The starting design is a helical minibinder of 91 residues, set against a bacterial peptidase M15A C-terminal domain-containing protein.

Target sequence: MGNLSAHFSREEFACPCGCGLCEPKKELVDLLEEMRKTLGAPVRINSGLRCEAHNQAVGGKDSSAHLCGEAADVSAEGGEKLFSAARAGFLAGAKRIGIGKNFVHVDVSGALPSPRLWTY

Starting design: GKKYRKVARKIIKKAYKQAKENGVIEGLFEYAVEELGLTSEQEREDPEVSKFLMALLEVMFYIADEVKENDDENFEEKAEEKFDEILKKYA

Predicted starting complex, target first:
């Protein structure tokens, strides 16, 4: 049992800079719980909240959904796991999905263009 | 366009073969981006490109889910029809 939901805690979403940002939107946590259910395995969060300084440092866009706790980069090592994670995100209702080399970005942004699928 | 349709057909054929032979689909998003010549972030974020890529993702899910139990001599044609149906929903 996590402190946000059955399987997720604030620490997993924390901005790495130490600024204290660690509270994702409920809609994102709900999406990730559905993804975990579909995947049947733990979901590792590579990136959750980002403060503006950290977002710039990692090359994120000014409009990044990570800035407002609406996005998570889910670990997915290898093509099979990339496919599985993208499928889980789609089935959970994510309308914005980014395919990285070893992660899948999902977000629940209402302000950014959707539907959107992209690669890094 | 005509280039996009050729890429979709190639993706469906590759996805079918992968799912049938290996039980998994992989590497096809990178292939699609490369075949379409999408070199800039702006091109990859174009709304029409995004709709096309999303439809490709959905048809790959269809193929992965259906090939084990519903494979037949017409499966690839059915998948192409499914892709067209999905793409229209995004139009």

The binder's fourth helix lies across the target's helical residues F83, R87 and F90 and reaches strand residues R116 and L117. Its second helix meets target I99, L117 and T119, and the loop before that helix rests against G79, E80 and F83. Binder E41 and E45, in the third helix, form salt bridges with target K61, and E45 also pairs with R116. All structures and effects described here are model-based predictions, untested by experiment. Each design is made from the best one so far, called the template, and compared with it.

We begin with M54H/D65E, both in the fourth helix, where M54 lies against target F90 and L117 and D65 pairs with target R87. In this variant, the interaction with the target is predicted to be preserved, and the template stays. H54 shifts toward target P115 and R116 while keeping L117, and E65 retains the salt bridge. Elsewhere, binder E45 loses its salt bridges while S40 and E43 gain hydrogen bonds to the target backbone at T119, so the changes may offset one another.

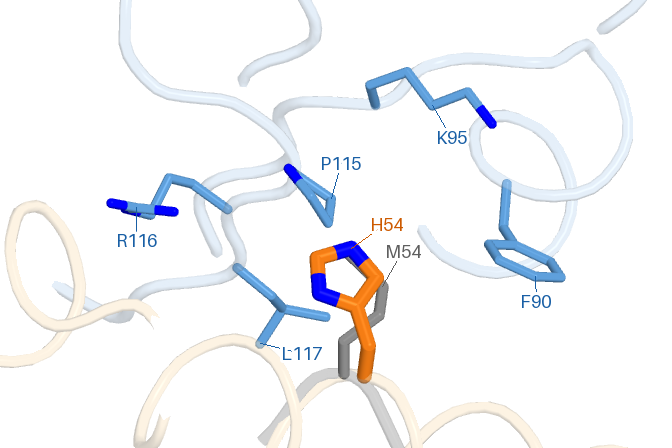
M54H beside target F90, P115, R116 and L117, with the old side chain gray, the new one orange and target residues blue. Only one of the repeated predictions is pictured each time, with dashes for its possible hydrogen bonds; the description keeps to bonds found in a majority of the models.

S50I replaces a small fourth-helix residue that sits against target R116. As modeled, it appears to impair binding severely and is dropped. No reliable bound arrangement emerges, but a plausible reading is that the helix runs too close to the target here to fit a bulky, branched side chain.

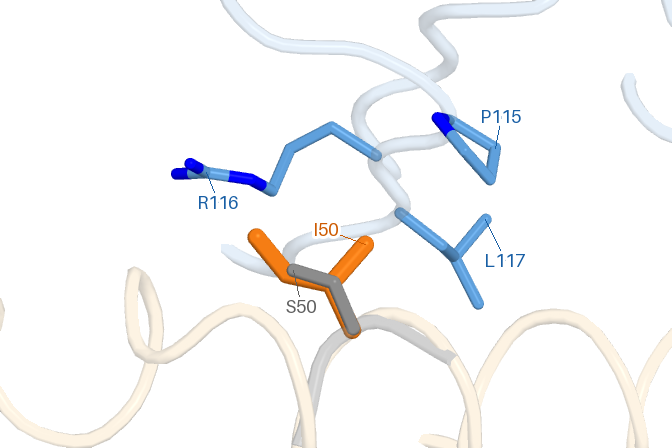
S50I, overlaid on the template's pose, with target P115, R116 and L117.

L57Y alters a fourth-helix leucine that contacts target L117. Predicted recognition of the target is intact, and the template is unchanged. The tyrosine keeps L117 and reaches target A86 and I99. There seems to be room for a ring, though touching more residues brings no evident benefit.

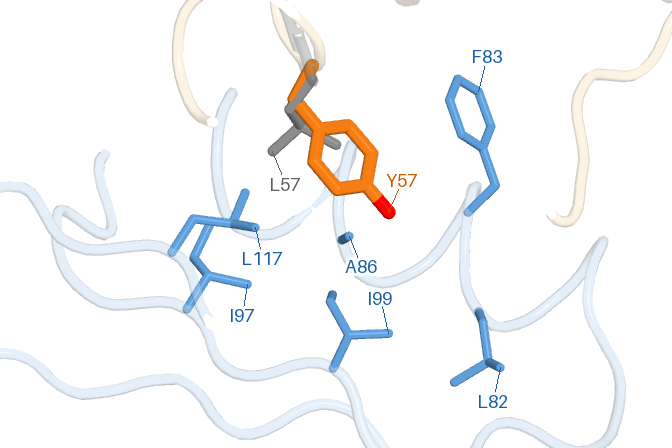
L57Y among target F83, A86, I99 and L117.

E58M/D65W changes the binder glutamate lying against target F90 and the aspartate paired with target R87. With these in place, the target is predicted to be engaged far worse than by the template. The complex is too uncertain to read. Tryptophan cannot make the salt bridge, which may matter, but the two substitutions cannot be judged separately.

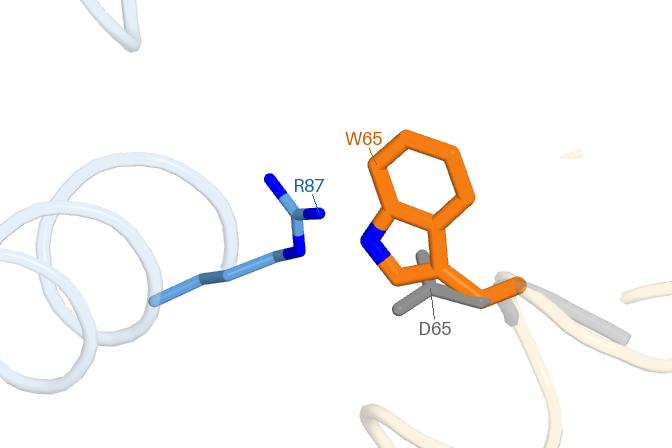
D65W, overlaid on the template's pose, with target R87.

In I25M/R44S, the binder's loop residue I25 contacts target F83, while R44 in the third helix only grazes target L117 and T119. The pair likely leaves complex formation unaffected and is not adopted. M25 still covers F83, as another flexible hydrophobic side chain might, and S44 just brushes target W118. Binder S50 gains a hydrogen bond to the target backbone at L117, while binder E45 loses its salt bridge to R116.

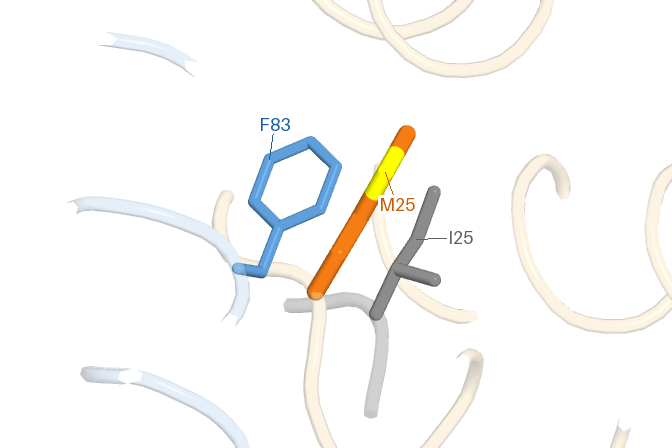
I25M beside target F83.

E43L changes a third-helix glutamate with no consistent target contact in the template. The variant's predicted affinity comes out behind, and it is discarded. Its placement is uncertain, and the template's contacts do not explain the loss. E43 does reach the target backbone at T119 in the M54H/D65E model, so a polar side chain may be useful here.

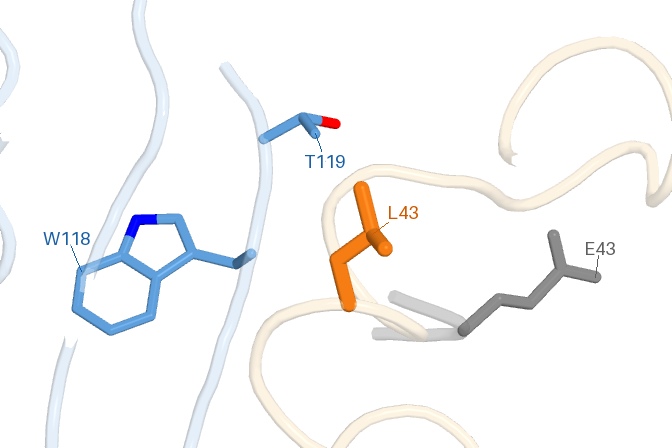
E43L, overlaid on the template's pose, with target W118 and T119.

M54A shortens the binder methionine that contacts target F90 and L117. The predicted interaction is weakened, so methionine stays. No dependable pose results. Since histidine was accommodated here, the likely problem is lost bulk: alanine would leave a gap over a largely hydrophobic surface.

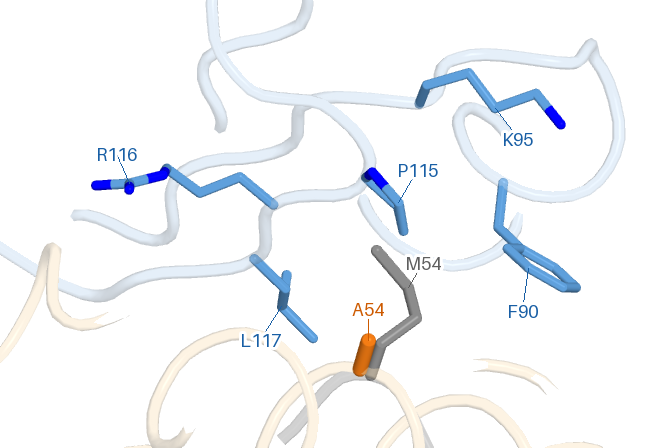
M54A with target F90, P115, R116 and L117.

E58D trims one methylene from the binder glutamate beside target F90. In the model it appears to leave binding unaffected, and the template stands. D58 keeps both the charge and the F90 contact, suggesting that length matters little. Farther off, binder E41 and E45 lose their salt bridges as E43 gains hydrogen bonds to target T119.

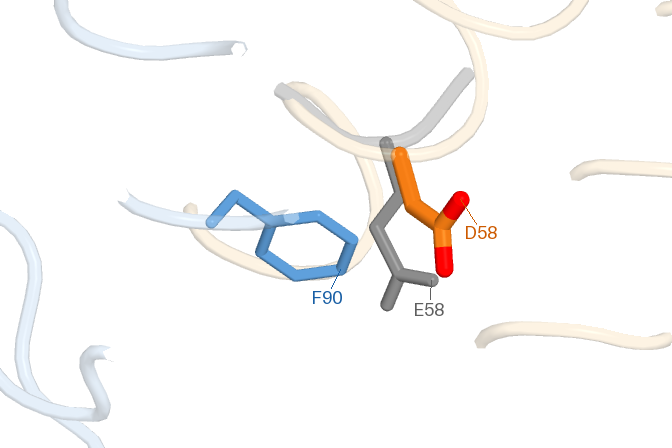
E58D beside target F90.

F29K/E45D alters the second-helix phenylalanine resting on target I99 and L117, along with the glutamate that pairs with target K61 and R116 and hydrogen-bonds to the R116 backbone. Predicted recognition is poorer, and neither substitution is kept. The model cannot place this binder with confidence. A lysine charge would be poorly suited to those hydrophobic neighbors, though the shorter reach of aspartate could also contribute.

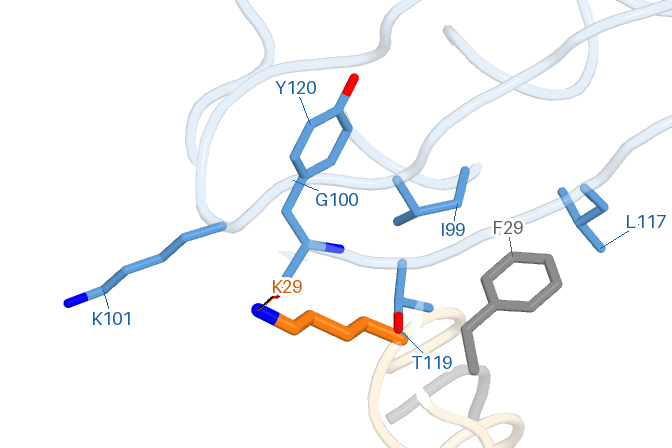
F29K with target I99, L117, T119 and Y120.

E45Y/F61Q changes that same glutamate and the binder's F61, which spans target F83, R87 and F90 from the fourth helix. The target is predicted to be engaged far worse than by the template, with no trustworthy pose. The pair removes an acid near basic residues and puts a polar amide against aromatic rings, and either could be costly.

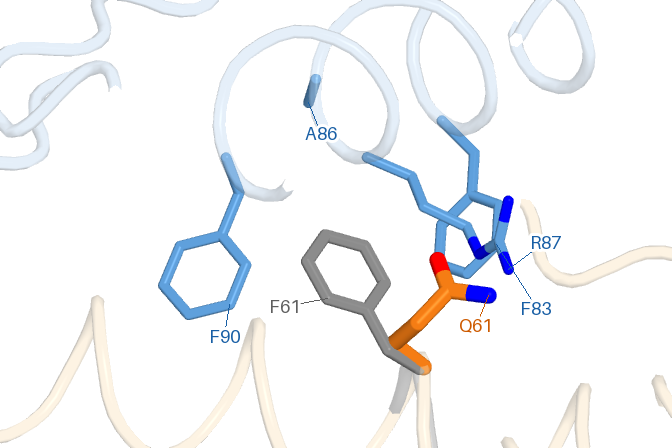
F61Q, overlaid on the template's pose, with target F83, A86, R87 and F90.

I25F/D65K replaces the binder isoleucine on target F83 and the aspartate paired with target R87. It likely disfavors complex formation and is set aside. The bound arrangement is unresolved. Lysine would turn an attraction to R87 into repulsion, but the rigid ring at binder position 25 may also fit badly.

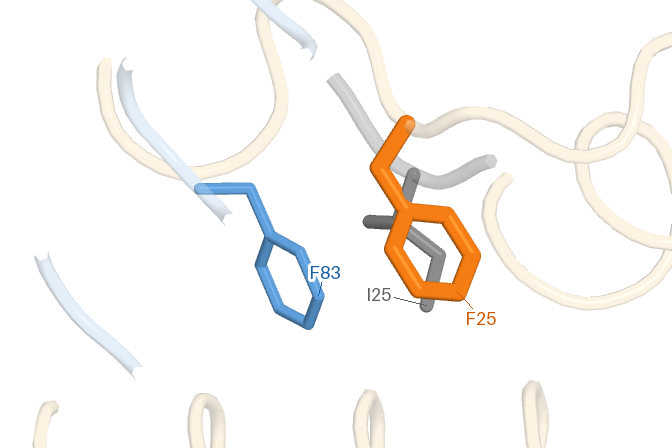
I25F beside target F83.

R44E reverses the charge of the third-helix arginine that skims target L117 and T119. Its predicted affinity comes out ahead, and it becomes the template. E44 forms a salt bridge with target K61, which binder E41 and E45 give up, and a backbone hydrogen bond with target R116. Binder E43 also settles against target W118 and hydrogen-bonds to T119. Serine here, alongside I25M, brought no gain, so adding an acid near this basic patch probably matters more than removing the arginine.

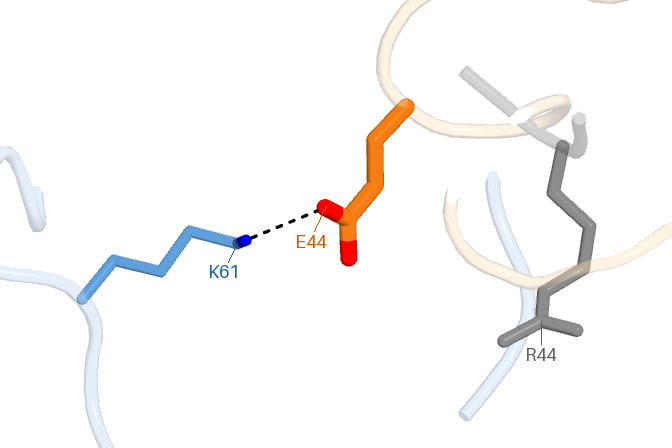
R44E with target K61, the earlier binder overlaid on the variant's pose.

E58R reverses the charge of the binder residue beside target F90. The interaction is predicted to be weakened, so E58 remains. Arginine still contacts F90, leaving the loss unexplained by contacts alone. Because aspartate was tolerated, one possibility is that positive charge is unwelcome on a face that includes target R87.

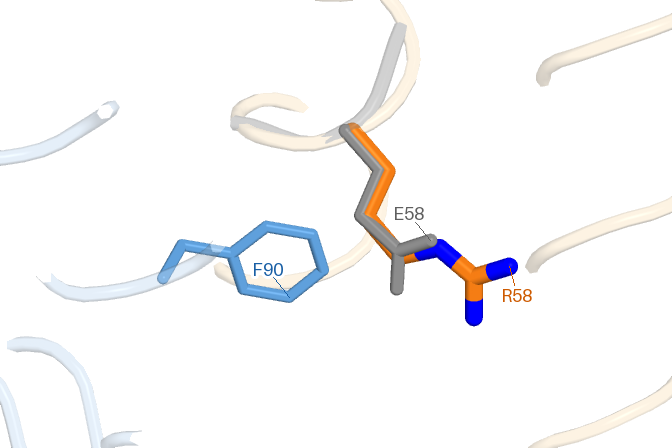
E58R beside target F90.

V33A/D65Y changes a second-helix valine in light contact with target T119 and the aspartate paired with target R87. As modeled, it appears to impair binding severely and is rejected. No convincing complex forms. Every design that removes the acid at binder position 65 has fared worse, whereas glutamate was tolerated. That points to the salt bridge, although each carried a second substitution.

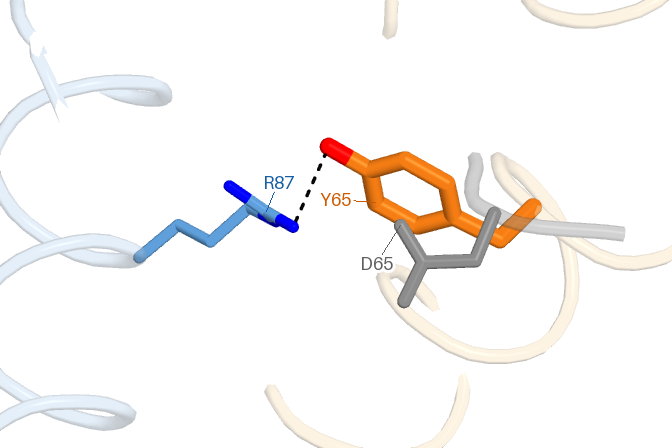
D65Y beside target R87.

S40Q/M54L alters a third-helix serine with no regular target contact and the methionine now touching target F90, P115 and L117. Predicted recognition is better, and both substitutions enter the template. Q40 lightly reaches target W118, T119 and Y120, while L54 sits against P115, R116 and L117. Leucine plausibly supplies the bulk that alanine lacked, and glutamine extends the interface, but their contributions are not separated.

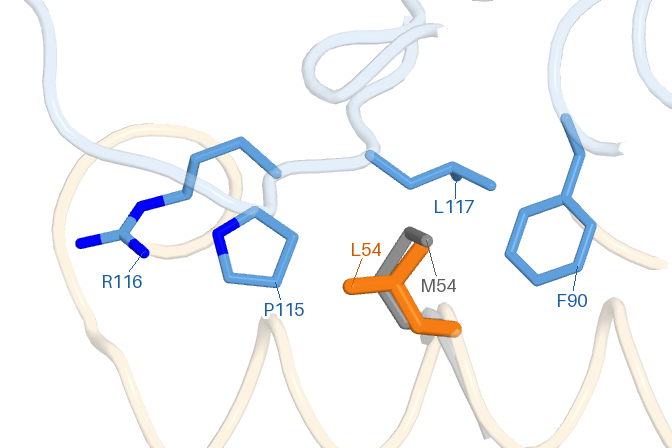
M54L with target F90, P115, R116 and L117.

Q40L/P47A replaces that glutamine, at the fringe of target W118 to Y120, and a fourth-helix proline that grazes target R116. The target is predicted to be engaged worse than by the template, which is retained. L40 rests against W118, and A47 still only brushes R116. The contacts offer no clear cause; losing either the polar amide or proline's constraint on the backbone could be responsible.

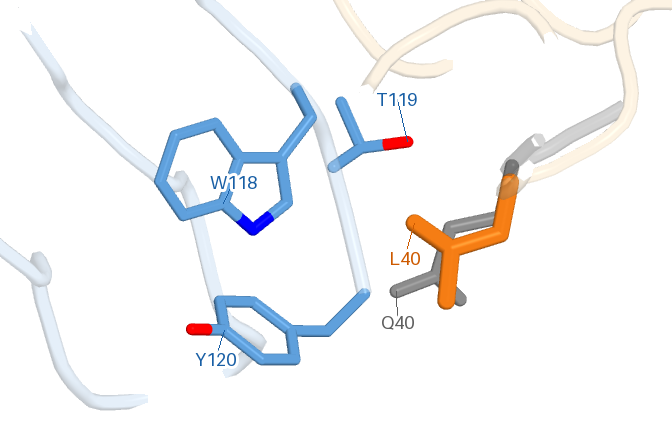
Q40L with target W118, T119 and Y120.

E43K changes the binder glutamate that now lies against target W118 and T119 and hydrogen-bonds to the side chain and backbone of T119. It likely favors complex formation and is carried forward. K43 itself makes only glancing contact with W118 to Y120, but binder Q40 and S50 gain hydrogen bonds to the target backbone at Y120 and L117, while E44 and S50 lose theirs at R116 and P115. The benefit may come from this resettling, though the contacts give no simple explanation.

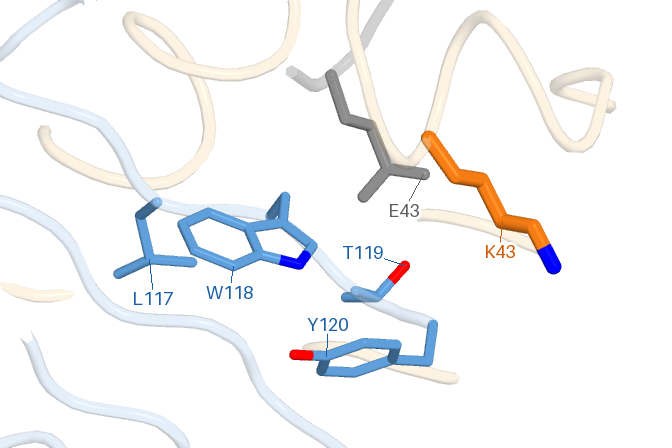
E43K with target L117, W118, T119 and Y120.

F29I/K43Q changes the binder phenylalanine, now contacting target L117 alone, and the lysine skirting target W118 to Y120. The predicted affinity comes out ahead, making this the template. I29 reaches both target I99 and L117. Q43 lies against W118 and restores the hydrogen bonds to T119, and binder E44 and S50 recover their backbone bonds. A compact hydrophobe and a neutral amide both seem well matched to their surroundings, but neither can be credited alone.

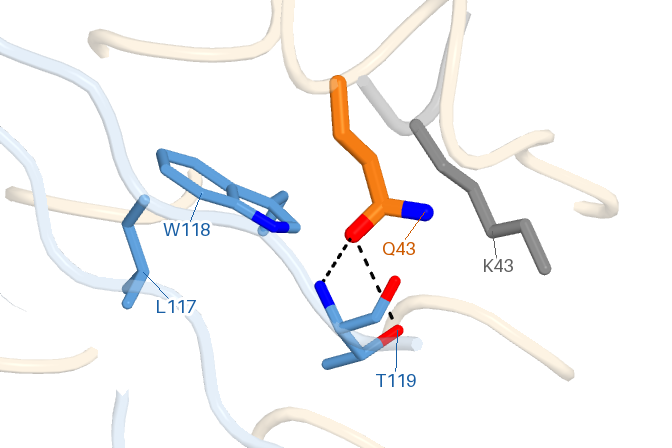
K43Q with target L117, W118 and T119, the earlier binder overlaid on the variant's pose.

S50A/F61M alters the binder serine that touches target R116 and hydrogen-bonds to the P115 backbone, and the phenylalanine spanning target F83, R87 and F90. The interaction is predicted to be strengthened, and both substitutions are kept. A50 stays against R116 without the hydrogen bond. M61 trades F83 for target L91, while binder L57 picks up F83 and L54 gains F90. A small, helix-favoring alanine and a flexible methionine may together let the helix seat more snugly.

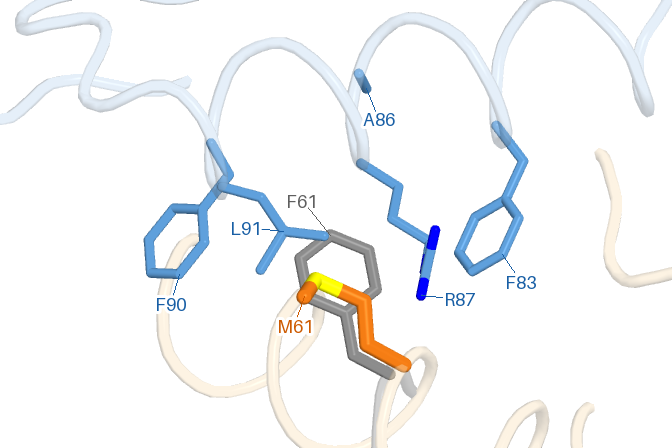
F61M among target F83, A86, R87, F90 and L91.

This is the best design overall. It carries F29I/S40Q/E43Q/R44E/S50A/M54L/F61M, has a confidently modeled interface, and is predicted to bind far better than the starting design.

Final design: GKKYRKVARKIIKKAYKQAKENGVIEGLIEYAVEELGLTQEQQEEDPEVAKFLLALLEVMMYIADEVKENDDENFEEKAEEKFDEILKKYA

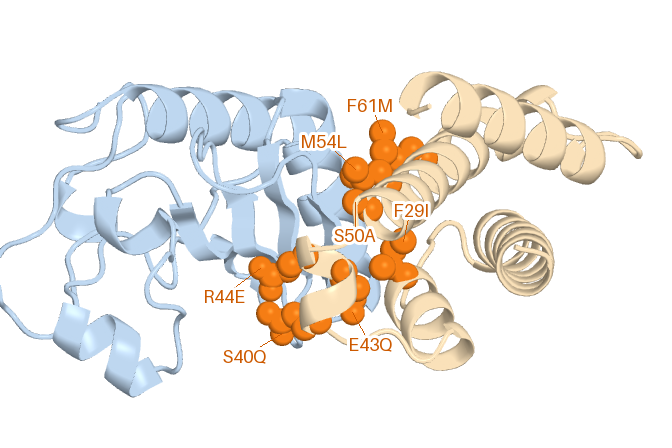
The final complex, with the target pale blue, the binder pale orange and side chains that differ from the start as orange spheres.

For this target, the predictions favor hydrophobic coverage of F83, F90, L91, I99 and L117. Binder positions 25, 29, 53, 54, 57, 60 and 61 supply it, with isoleucine, leucine and methionine serving well and aromatic rings unnecessary. Position 54 needs some bulk, whereas position 50, close against target R116, should stay small.

Around that core, the predictions favor an acid at binder position 44 for target K61 and R96, an acid at 65 for target R87, and an acid over arginine at 58. Binder E45 keeps a backbone hydrogen bond to target R116 and was never replaced on its own. Long polar side chains suit binder positions 40 and 43, which meet target W118 to Y120 as glutamines in the final design.

The clearest things to avoid in the binder are a bulky branched residue at 50, alanine at 54, leucine at 43 and arginine at 58. With less certainty, since these substitutions came in pairs, the predictions also argue against lysine at 29, leucine at 40, glutamine at 61 and any loss of the acid at 65.